# Reading a nanobody interface with LytR, substitution by substitution

The target is the HTH LytTR-type domain of the sensory transduction protein LytR from Streptococcus agalactiae serotype V.

Target sequence: LTLTLSDRSVVVKMQDIVAASVEDGELTVSTVQKTYTIRKTLNWFKSRAVAPYFLQIHRNTVINLEMIEEIQPWFNHTLLLIMSNGEKFPVGRSYLKDLNEHLTM

Starting binder, a 122-residue nanobody (VHH): QVQLVESGGALVQPGGSLRLSCAASGFTINTGFMRWYRQAPGKEREWVAGIIGSRGLTSYEDSVEGRFTISRDDARNTVYLQMNSLKPEDTAVYYCTKFQYDSVTDVWKTYWGQGTQVTVSS

Backbone model:
Amino acid sequence: LTLTLSDRSVVVKMQDIVAASVEDGELTVSTVQKTYTIRKTLNWFKSRAVAPYFLQIHRNTVINLEMIEEIQPWFNHTLLLIMSNGEKFPVGRSYLKDLNEHLTM
Amino acid sequence: QVQLVESGGALVQPGGSLRLSCAASGFTINTGFMRWYRQAPGKEREWVAGIIGSRGLTSYEDSVEGRFTISRDDARNTVYLQMNSLKPEDTAVYYCTKFQYDSVTDVWKTYWGQGTQVTVSS
């Protein structure tokens, strides 16, 4: 996956990506070592980073299933994901079923 | 009570093959994620391969794709890693892991095996 920053391009291995999330019109792509921010959408990420381990778990967030370290109960019958790099992501209510299918099927 | 026991590690020549086994006990179903990691001396532990959920979706680290195959035998409650075309850089302790729901703590967490040594040298 090639990320085009304002002054350079960076090649990131998809397997190293922990999560991608959008906030205020900017896509943050986090890896085991670094975080990159670019002006792209989550849909852009999903169309480029095609791998069986990526799963959307929130309206604005895709995570790498292979890098989940822990899942614990969270507010309002939802879940909190703790990733291998220490990042924490709440699972949106409408995404719980799809996540559970990956965990229990 | 959850236990993972790896076996099958050995000394082999470059280009050789090995099949690692990971026998799981204390699990009641074939859910969650099964993964192989490896750690070479003086290196960080790295993910090698994973098999996701009962659908058996597989994924691999780039340097092993095409050479290694992860598989699962539900009847024997065992996960395998078939390693072909072995190279000296594959030398490491290989760990099996399972990401599994723990009903006592109400969390999902990773269980680790003790590891099996694979050495590739002439």
């Amino acid at each position: 996956l090639t990320l085009t920053l304002s002054d350079r391009s960076v090649v990131v291995k998809m397997q190293d990506i922990v999560a991608a999330s959008v906030e205020d019109g900017e896509l943050t792509v986090s890896t085991v070592q670094k975080t990159y921010t670019i002006r792209k959408t989550l849909n852009w990420f999903k169309s480029r980073a095609v791998a069986p381990y990526f799963l959307q778990i929130h309206r604005n967030t895709v995570i790498n299933l292979e890098m989940i370290e822990e899942i614990q109960p969270w507010f309002n019958h939802t879940l909190l994901l703790i990733m291998s790099n220490g990042e924490k992501f709440p699972v949106g209510r409408s995404y719980l079923k799809d996540l559970n299918e990956h965990l229990t099927m | 009570q959850v236990q993972l026991v790896e076996s099958g590690g050995a000394l082999v020549q470059p280009g050789g093959s090995l099949r690692l086994s990971c026998a799981a006990s204390g699990f009641t179903i074939n859910t969650g994620f099964m993964r192989w990691y490896r750690q070479a001396p003086g290196k960080e532990r790295e993910w090698v391969a994973g098999i996701i959920g009962s659908r058996g979706l597989t994924s691999y680290e780039d340097s092993v794709e095409g050479r290694f195959t992860i598989s699962r035998d539900d009847a024997r409650n065992t996960v395998y890693l078939q390693m072909n075309s072995l190279k000296p850089e594959d030398t490491a302790v290989y760990y099996c892991t399972k990401f599994q729901y723990d009903s006592v703590t109400d969390v999902w967490k990773t269980y680790w095996g003790q590891g099996t040594q694979v050495t590739v040298s002439s």

The target site combines nonpolar residues (Leu65, Ile68, Ile71, Leu103, Met105) with acidic ones (Glu66, Glu69, Glu70). Glu69 to Pro73 form a strand, while Leu65 to Met67 and His102 to Thr104 lie in helices. Gln15, Pro52 and Tyr53 also belong to this surface.

Every structure here is computed, and every statement about binding is inferred from those predictions rather than measured. Numbering is sequential along each chain and follows no antibody scheme. Each design is compared with its parent, the best binder so far. The starting binder has no reliable modelled position on the target, so its contacts cannot be assigned.

## 1. Design p.Asp106Gly

This substitution removes an acidic side chain from CDR3, the binder's third recognition loop. The prediction for p.Asp106Gly: essentially no change in binding. Placement remains uncertain, and the parent stays.

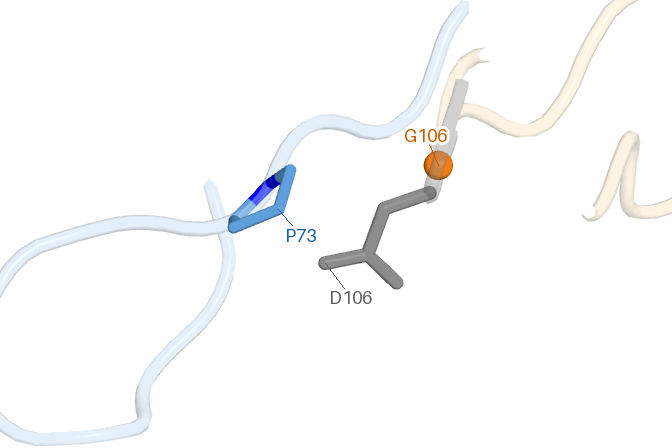
Binder p.Asp106Gly with target Pro73, showing the old side chain in gray, the new residue in orange and the target in blue. In every panel, a dashed line is a polar contact in that particular model; the text counts only contacts that most of the models share.

## 2. Design p.Asp106Ile

The same aspartate becomes a branched, nonpolar isoleucine. The p.Asp106Ile variant loses predicted affinity and is dropped. There are no dependable contacts to consult, but aspartate and glycine both suit tight turns better than isoleucine does, so loop shape may be involved.

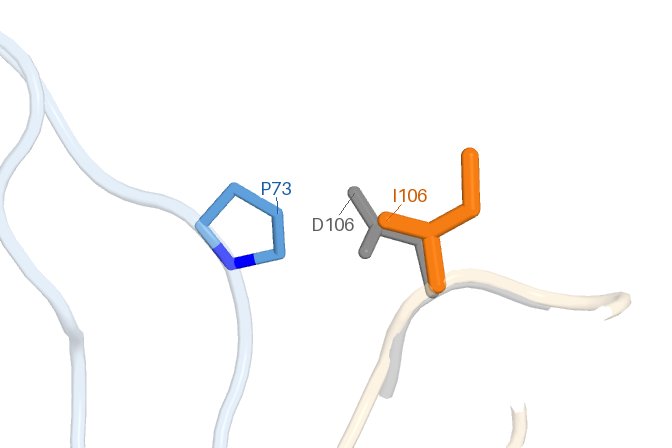
Binder p.Asp106Ile with target Pro73.

## 3. Design p.Leu57Ile, p.Val107Ile and p.Lys109Arg

These substitutions, the first in CDR2 and the others in CDR3, preserve each side chain's nonpolar or basic character. Next to the parent, the variant is predicted to bind about equally well. It still has no settled placement, and none of the three is kept.

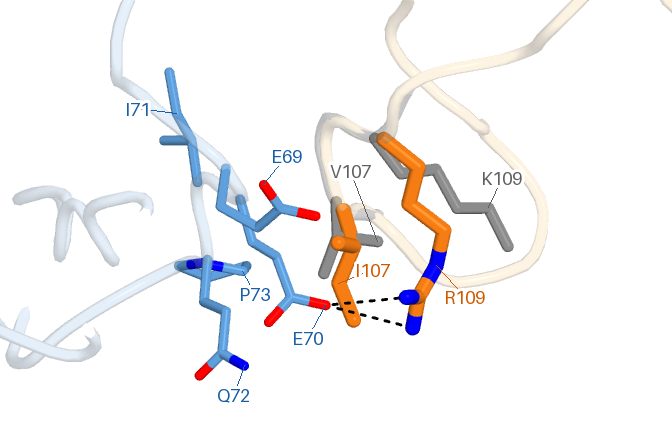
Binder p.Val107Ile and p.Lys109Arg with target residues Glu69 to Pro73.

## 4. Design p.Trp108Met

A broad aromatic ring in CDR3 gives way to a slender, flexible chain. When introduced into this binder, p.Trp108Met impairs predicted binding, so tryptophan stays. Lost packing surface is a possible cause, though neither model is dependable enough to show it.

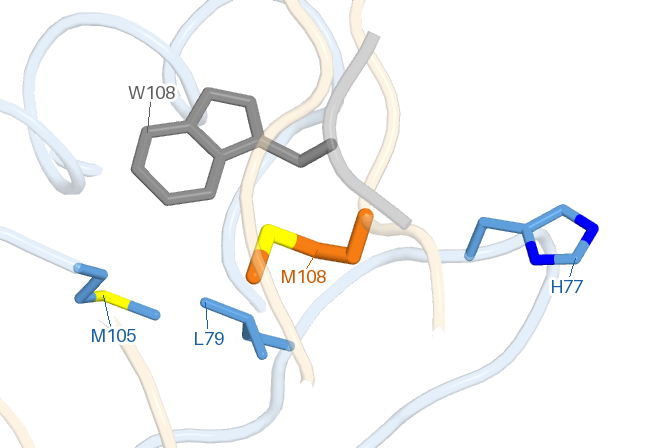
Binder p.Trp108Met with target His77, Leu79 and Met105, the parent overlaid on the new pose.

## 5. Design p.Val107His

The neighboring valine becomes a larger, more polar histidine. Taken on its own, p.Val107His appears to disfavor binding in the model and is discarded. The binder's position remains unresolved, so contacts offer no explanation.

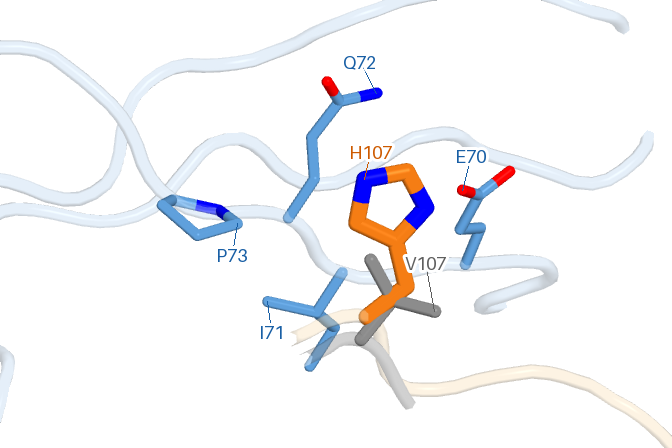
Binder p.Val107His with target Glu70, Ile71, Gln72 and Pro73.

## 6. Design p.Phe33Ile

In CDR1, an aromatic side chain becomes a smaller aliphatic one. The binder carrying p.Phe33Ile roughly matches the parent in predicted binding. No clear binding mode emerges, and the parent is retained.

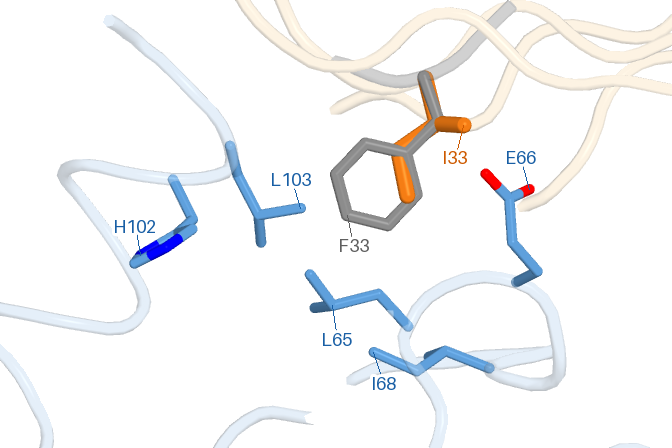
Binder p.Phe33Ile with target Leu65, Glu66, Ile68, His102 and Leu103.

## 7. Design p.Gly32Ile

This substitution adds bulk at a CDR1 position that has no side chain. The computed result for p.Gly32Ile: a worse binder, which is set aside. Contacts again cannot be assigned, but glycine may permit a backbone shape that isoleucine resists.

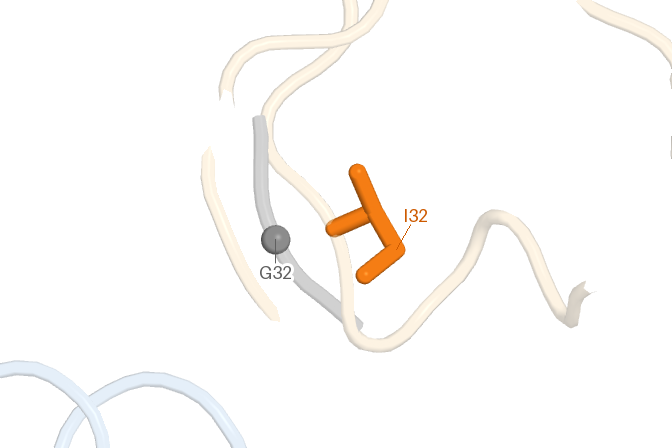
Binder p.Gly32Ile, with the parent overlaid on the new pose and no target residue near enough to draw.

## 8. Design p.Ser54Arg, p.Phe99Leu and p.Lys109Arg

CDR2 acquires a positive charge, while CDR3 trades a ring for leucine and a lysine for arginine. None of the old residues has assignable contacts. This variant gains predicted affinity and becomes the parent, carrying all three substitutions forward.

The binder now has a defined position. Its Arg109 forms a salt bridge with target Glu70, its Leu99 rests against target Ile68, and its Arg54 just grazes target Thr104. Charge pairing and nonpolar fit plausibly help, but no single substitution can take the credit. Notice that Arg109 brings no gain with different partners in design 3.

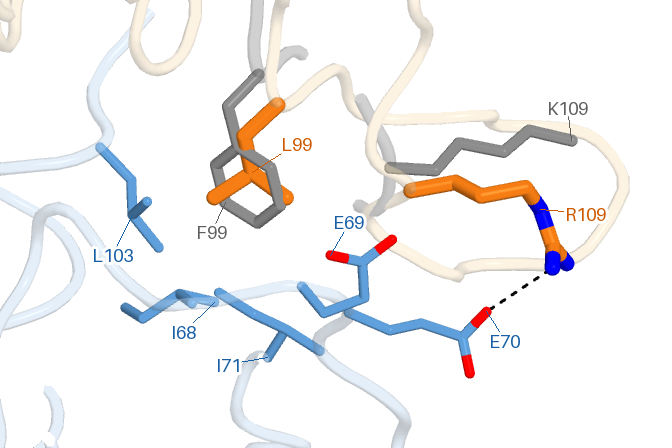
Binder p.Phe99Leu and p.Lys109Arg with target Ile68, Glu69, Glu70, Ile71 and Leu103.

## 9. Design p.Val107Ile

Binder Val107 lies against target Glu70 and Gln72, and isoleucine adds one carbon. Next to the parent, the p.Val107Ile variant is expected to bind about equally well and is not kept.

Isoleucine touches the same two residues, suggesting that the extra carbon adds little. Elsewhere, binder Thr31 meets target Thr104, while packing against target Tyr53, Glu69 and His102 is reduced.

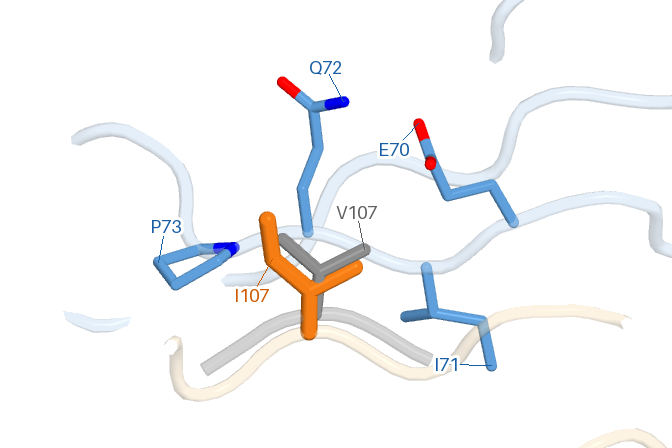
Binder p.Val107Ile with target Glu70, Ile71, Gln72 and Pro73.

## 10. Design p.Asp106Ile

The substitution from design 2 returns in a parent whose Asp106 rests on target Pro73. Introduced here, p.Asp106Ile severely impairs predicted binding and is rejected.

The binder loses its defined placement. A nonpolar residue might seem a natural partner for proline, but the loop's conformational needs may matter more, as suggested earlier.

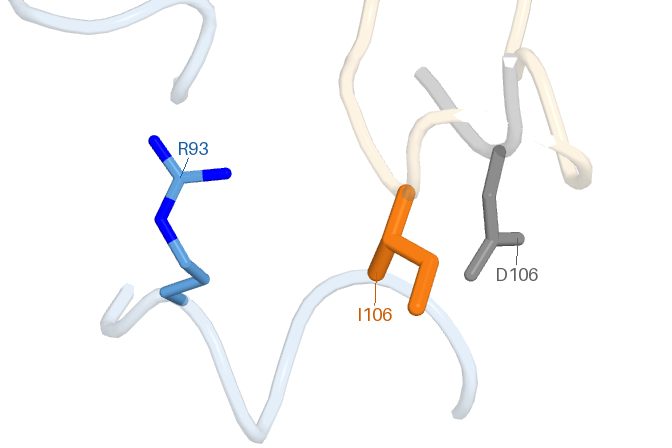
Binder p.Asp106Ile with target Arg93, the parent overlaid on the new pose.

## 11. Design p.Trp108Lys

Lysine replaces binder Trp108, which packs against target Ile71 and Leu103 and shares a backbone hydrogen bond with Ile71. Taken on its own, p.Trp108Lys appears to disfavor modelled binding strongly, and the parent stays.

No dependable interface remains. Lysine could form the same backbone bond, so the side chain is the likely issue. Together with the methionine result, this suggests that a broad ring suits the position better than a flexible chain, charged or not.

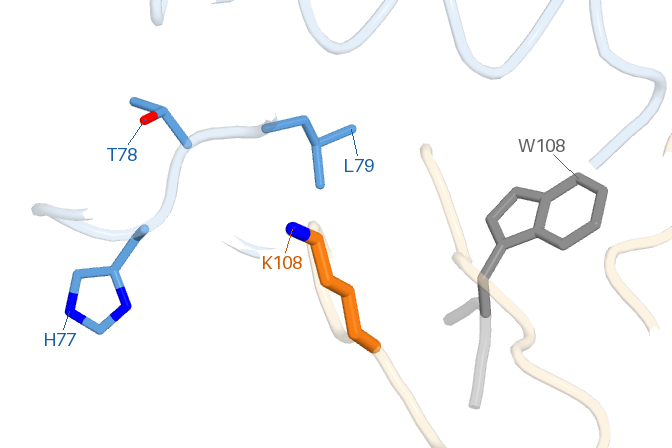
Binder p.Trp108Lys with target His77, Thr78 and Leu79, the parent overlaid on the new pose.

## 12. Design p.Phe33Gln, p.Ser59Glu and p.Thr110Tyr

Each CDR receives one substitution. Binder Phe33 touches target Leu65, His102 and Leu103. Binder Ser59 contacts target Tyr53 and hydrogen-bonds to Glu66, while binder Thr110 lies against target Glu69 and bonds to its backbone. The binder carrying all three substitutions falls far below the parent in predicted binding and is dropped.

Its position becomes uncertain. Glutamine may suit the leucines poorly, glutamate may repel target Glu66, and tyrosine may disrupt pairing with the strand, but these effects cannot be separated.

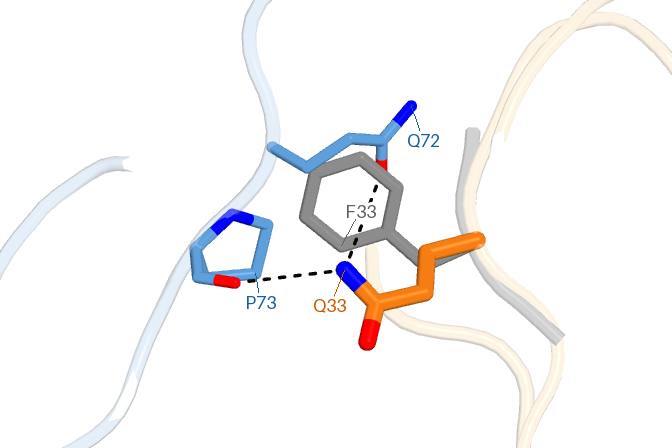
Binder p.Phe33Gln with target Gln72 and Pro73, the parent overlaid on the new pose.

## 13. Design p.Phe33Ile

Binder Phe33, still against target Leu65, His102 and Leu103, becomes isoleucine, as in design 6. The prediction for p.Phe33Ile: a far better binder, and the new parent.

Ile33 keeps both leucine contacts and gives up His102. Binder Arg55 and Trp108 gain packing with target Met105 and Thr104, respectively, while binder Tyr37 and Asp106 lose interactions with target Glu66 and Pro73. A compact aliphatic group may fit the leucines better than a ring. Its neutral result earlier suggests that this benefit depends on the interface established in design 8.

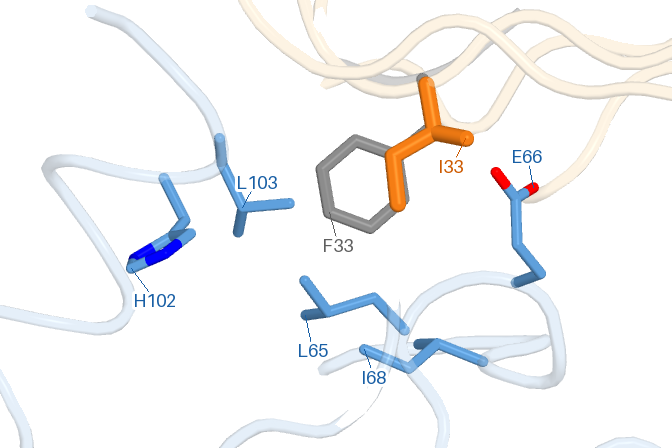
Binder p.Phe33Ile with target Leu65, Glu66, Ile68, His102 and Leu103.

## 14. Design p.Ile52Arg

In CDR2, binder Ile52 sits against target Leu65 and Glu66, and its replacement is longer and positively charged. The p.Ile52Arg variant gains predicted affinity and is carried forward.

Arg52 packs against target Leu65 and His102 and hydrogen-bonds to the backbone of Pro52. Binder Arg35, Tyr37 and Thr110 also gain bonds to the target backbone, although binder Arg55 loses one and Ser59 loses its contacts. Arginine probably helps by combining a nonpolar stem with a far-reaching hydrogen-bond donor. Despite the acidic site, it makes no modelled salt bridge.

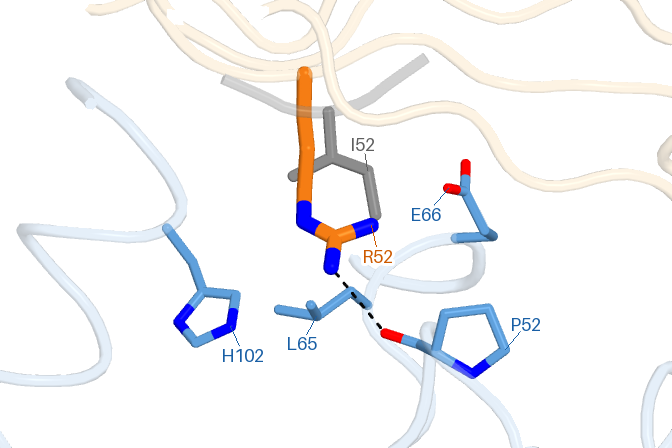
Binder p.Ile52Arg with target Pro52, Leu65, Glu66 and His102.

## 15. Design p.Gly50Asn, p.Arg54Ile and p.Asp106Tyr

In CDR2, binder Gly50 brushes target Glu66, and binder Arg54 lies against target Thr104 and Met105. In this parent, CDR3's Asp106 again contacts target Pro73. Next to the parent, the triple variant is predicted to bind far worse and is discarded.

Asn50 hydrogen-bonds to target Glu66, Ile54 keeps Thr104 but not Met105, and Tyr106 only skims target Ile71 and Pro73. Binder Arg35 loses its salt bridge with target Glu66, and both Arg35 and Ile33 lose interactions with target Leu65. Asn50 may compete with Arg35 for the glutamate, though any of the substitutions could be responsible. New contacts, including binder Glu44 with target Gln33, evidently do not compensate.

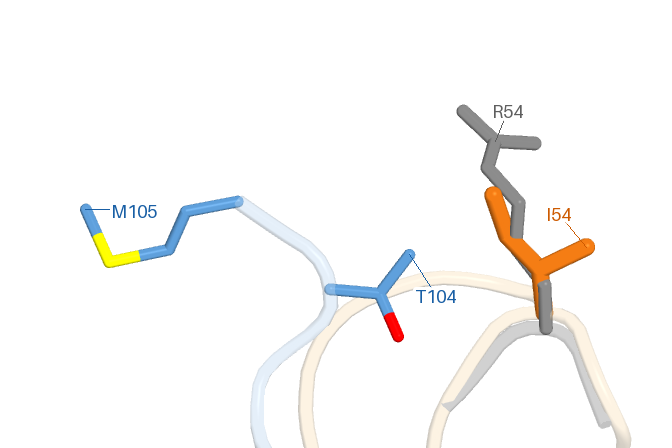
Binder p.Arg54Ile with target Thr104 and Met105.

## 16. Design p.Met34Ser

Binder Met34, in CDR1, has no consistent contact with the target and becomes a small, polar serine. When introduced into this binder, p.Met34Ser has essentially no effect on predicted binding, so the parent stays.

Serine likewise makes no lasting contact, probably because this position usually faces the nanobody core. Binder Thr31 gains hydrogen bonds to the backbone of target Leu103, Thr104 and Met105, without evident benefit.

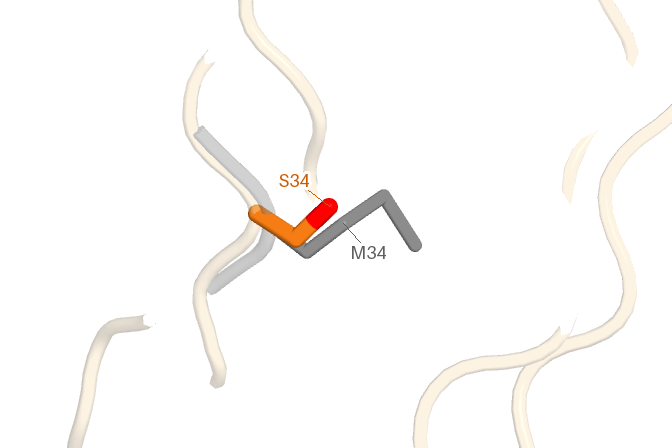
Binder p.Met34Ser, with no target residue near enough to draw.

## What this target wants from a binder

The best binder overall is design 14, carrying p.Phe33Ile, p.Ile52Arg, p.Ser54Arg, p.Phe99Leu and p.Lys109Arg. It has a confidently modelled interface and is predicted to bind far better than the starting nanobody.

Final sequence: QVQLVESGGALVQPGGSLRLSCAASGFTINTGIMRWYRQAPGKEREWVAGIRGRRGLTSYEDSVEGRFTISRDDARNTVYLQMNSLKPEDTAVYYCTKLQYDSVTDVWRTYWGQGTQVTVSS

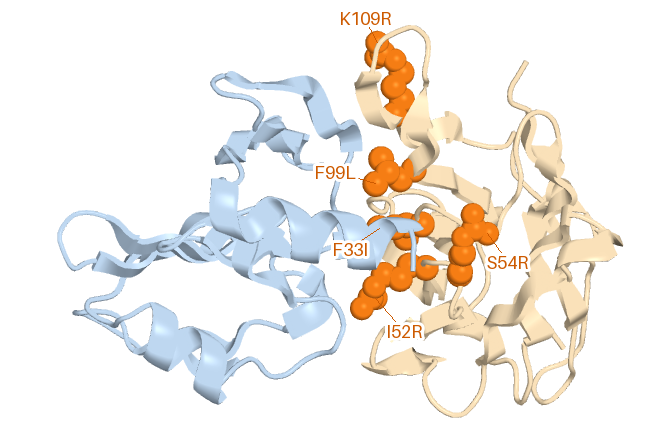
The final complex, with the target in pale blue, the binder in pale orange and side chains that differ from the start as orange spheres.

The predictions favor nonpolar cover for target Leu65, Ile68, Ile71 and Leu103, supplied by a compact isoleucine at binder position 33, leucine at 99 and a broad tryptophan at 108. Along the target strand, they favor backbone pairing through binder Trp108 and Thr110, with valine or isoleucine at 107.

The favored polar contacts rely largely on arginine. Binder Arg35 and Arg109 pair with target Glu66 and Glu70, binder Arg52 reaches the backbone of target Pro52, and binder Arg54 and Arg55 lie against target Met105. The nanobody framework also takes part, with Tyr37 and Trp47 bonding to target Glu66, and its Glu61 to target Gln15. The gain from Arg54, Leu99 and Arg109 is supported only as a group.

The predictions argue against isoleucine at binder positions 32 and 106, histidine at 107, and methionine or lysine at 108, although the results at 32 and for histidine come only from the poorly placed starting binder. More tentatively, the combined substitutions caution against a polar residue at 33, bulk at 110, and crowding or repelling target Glu66.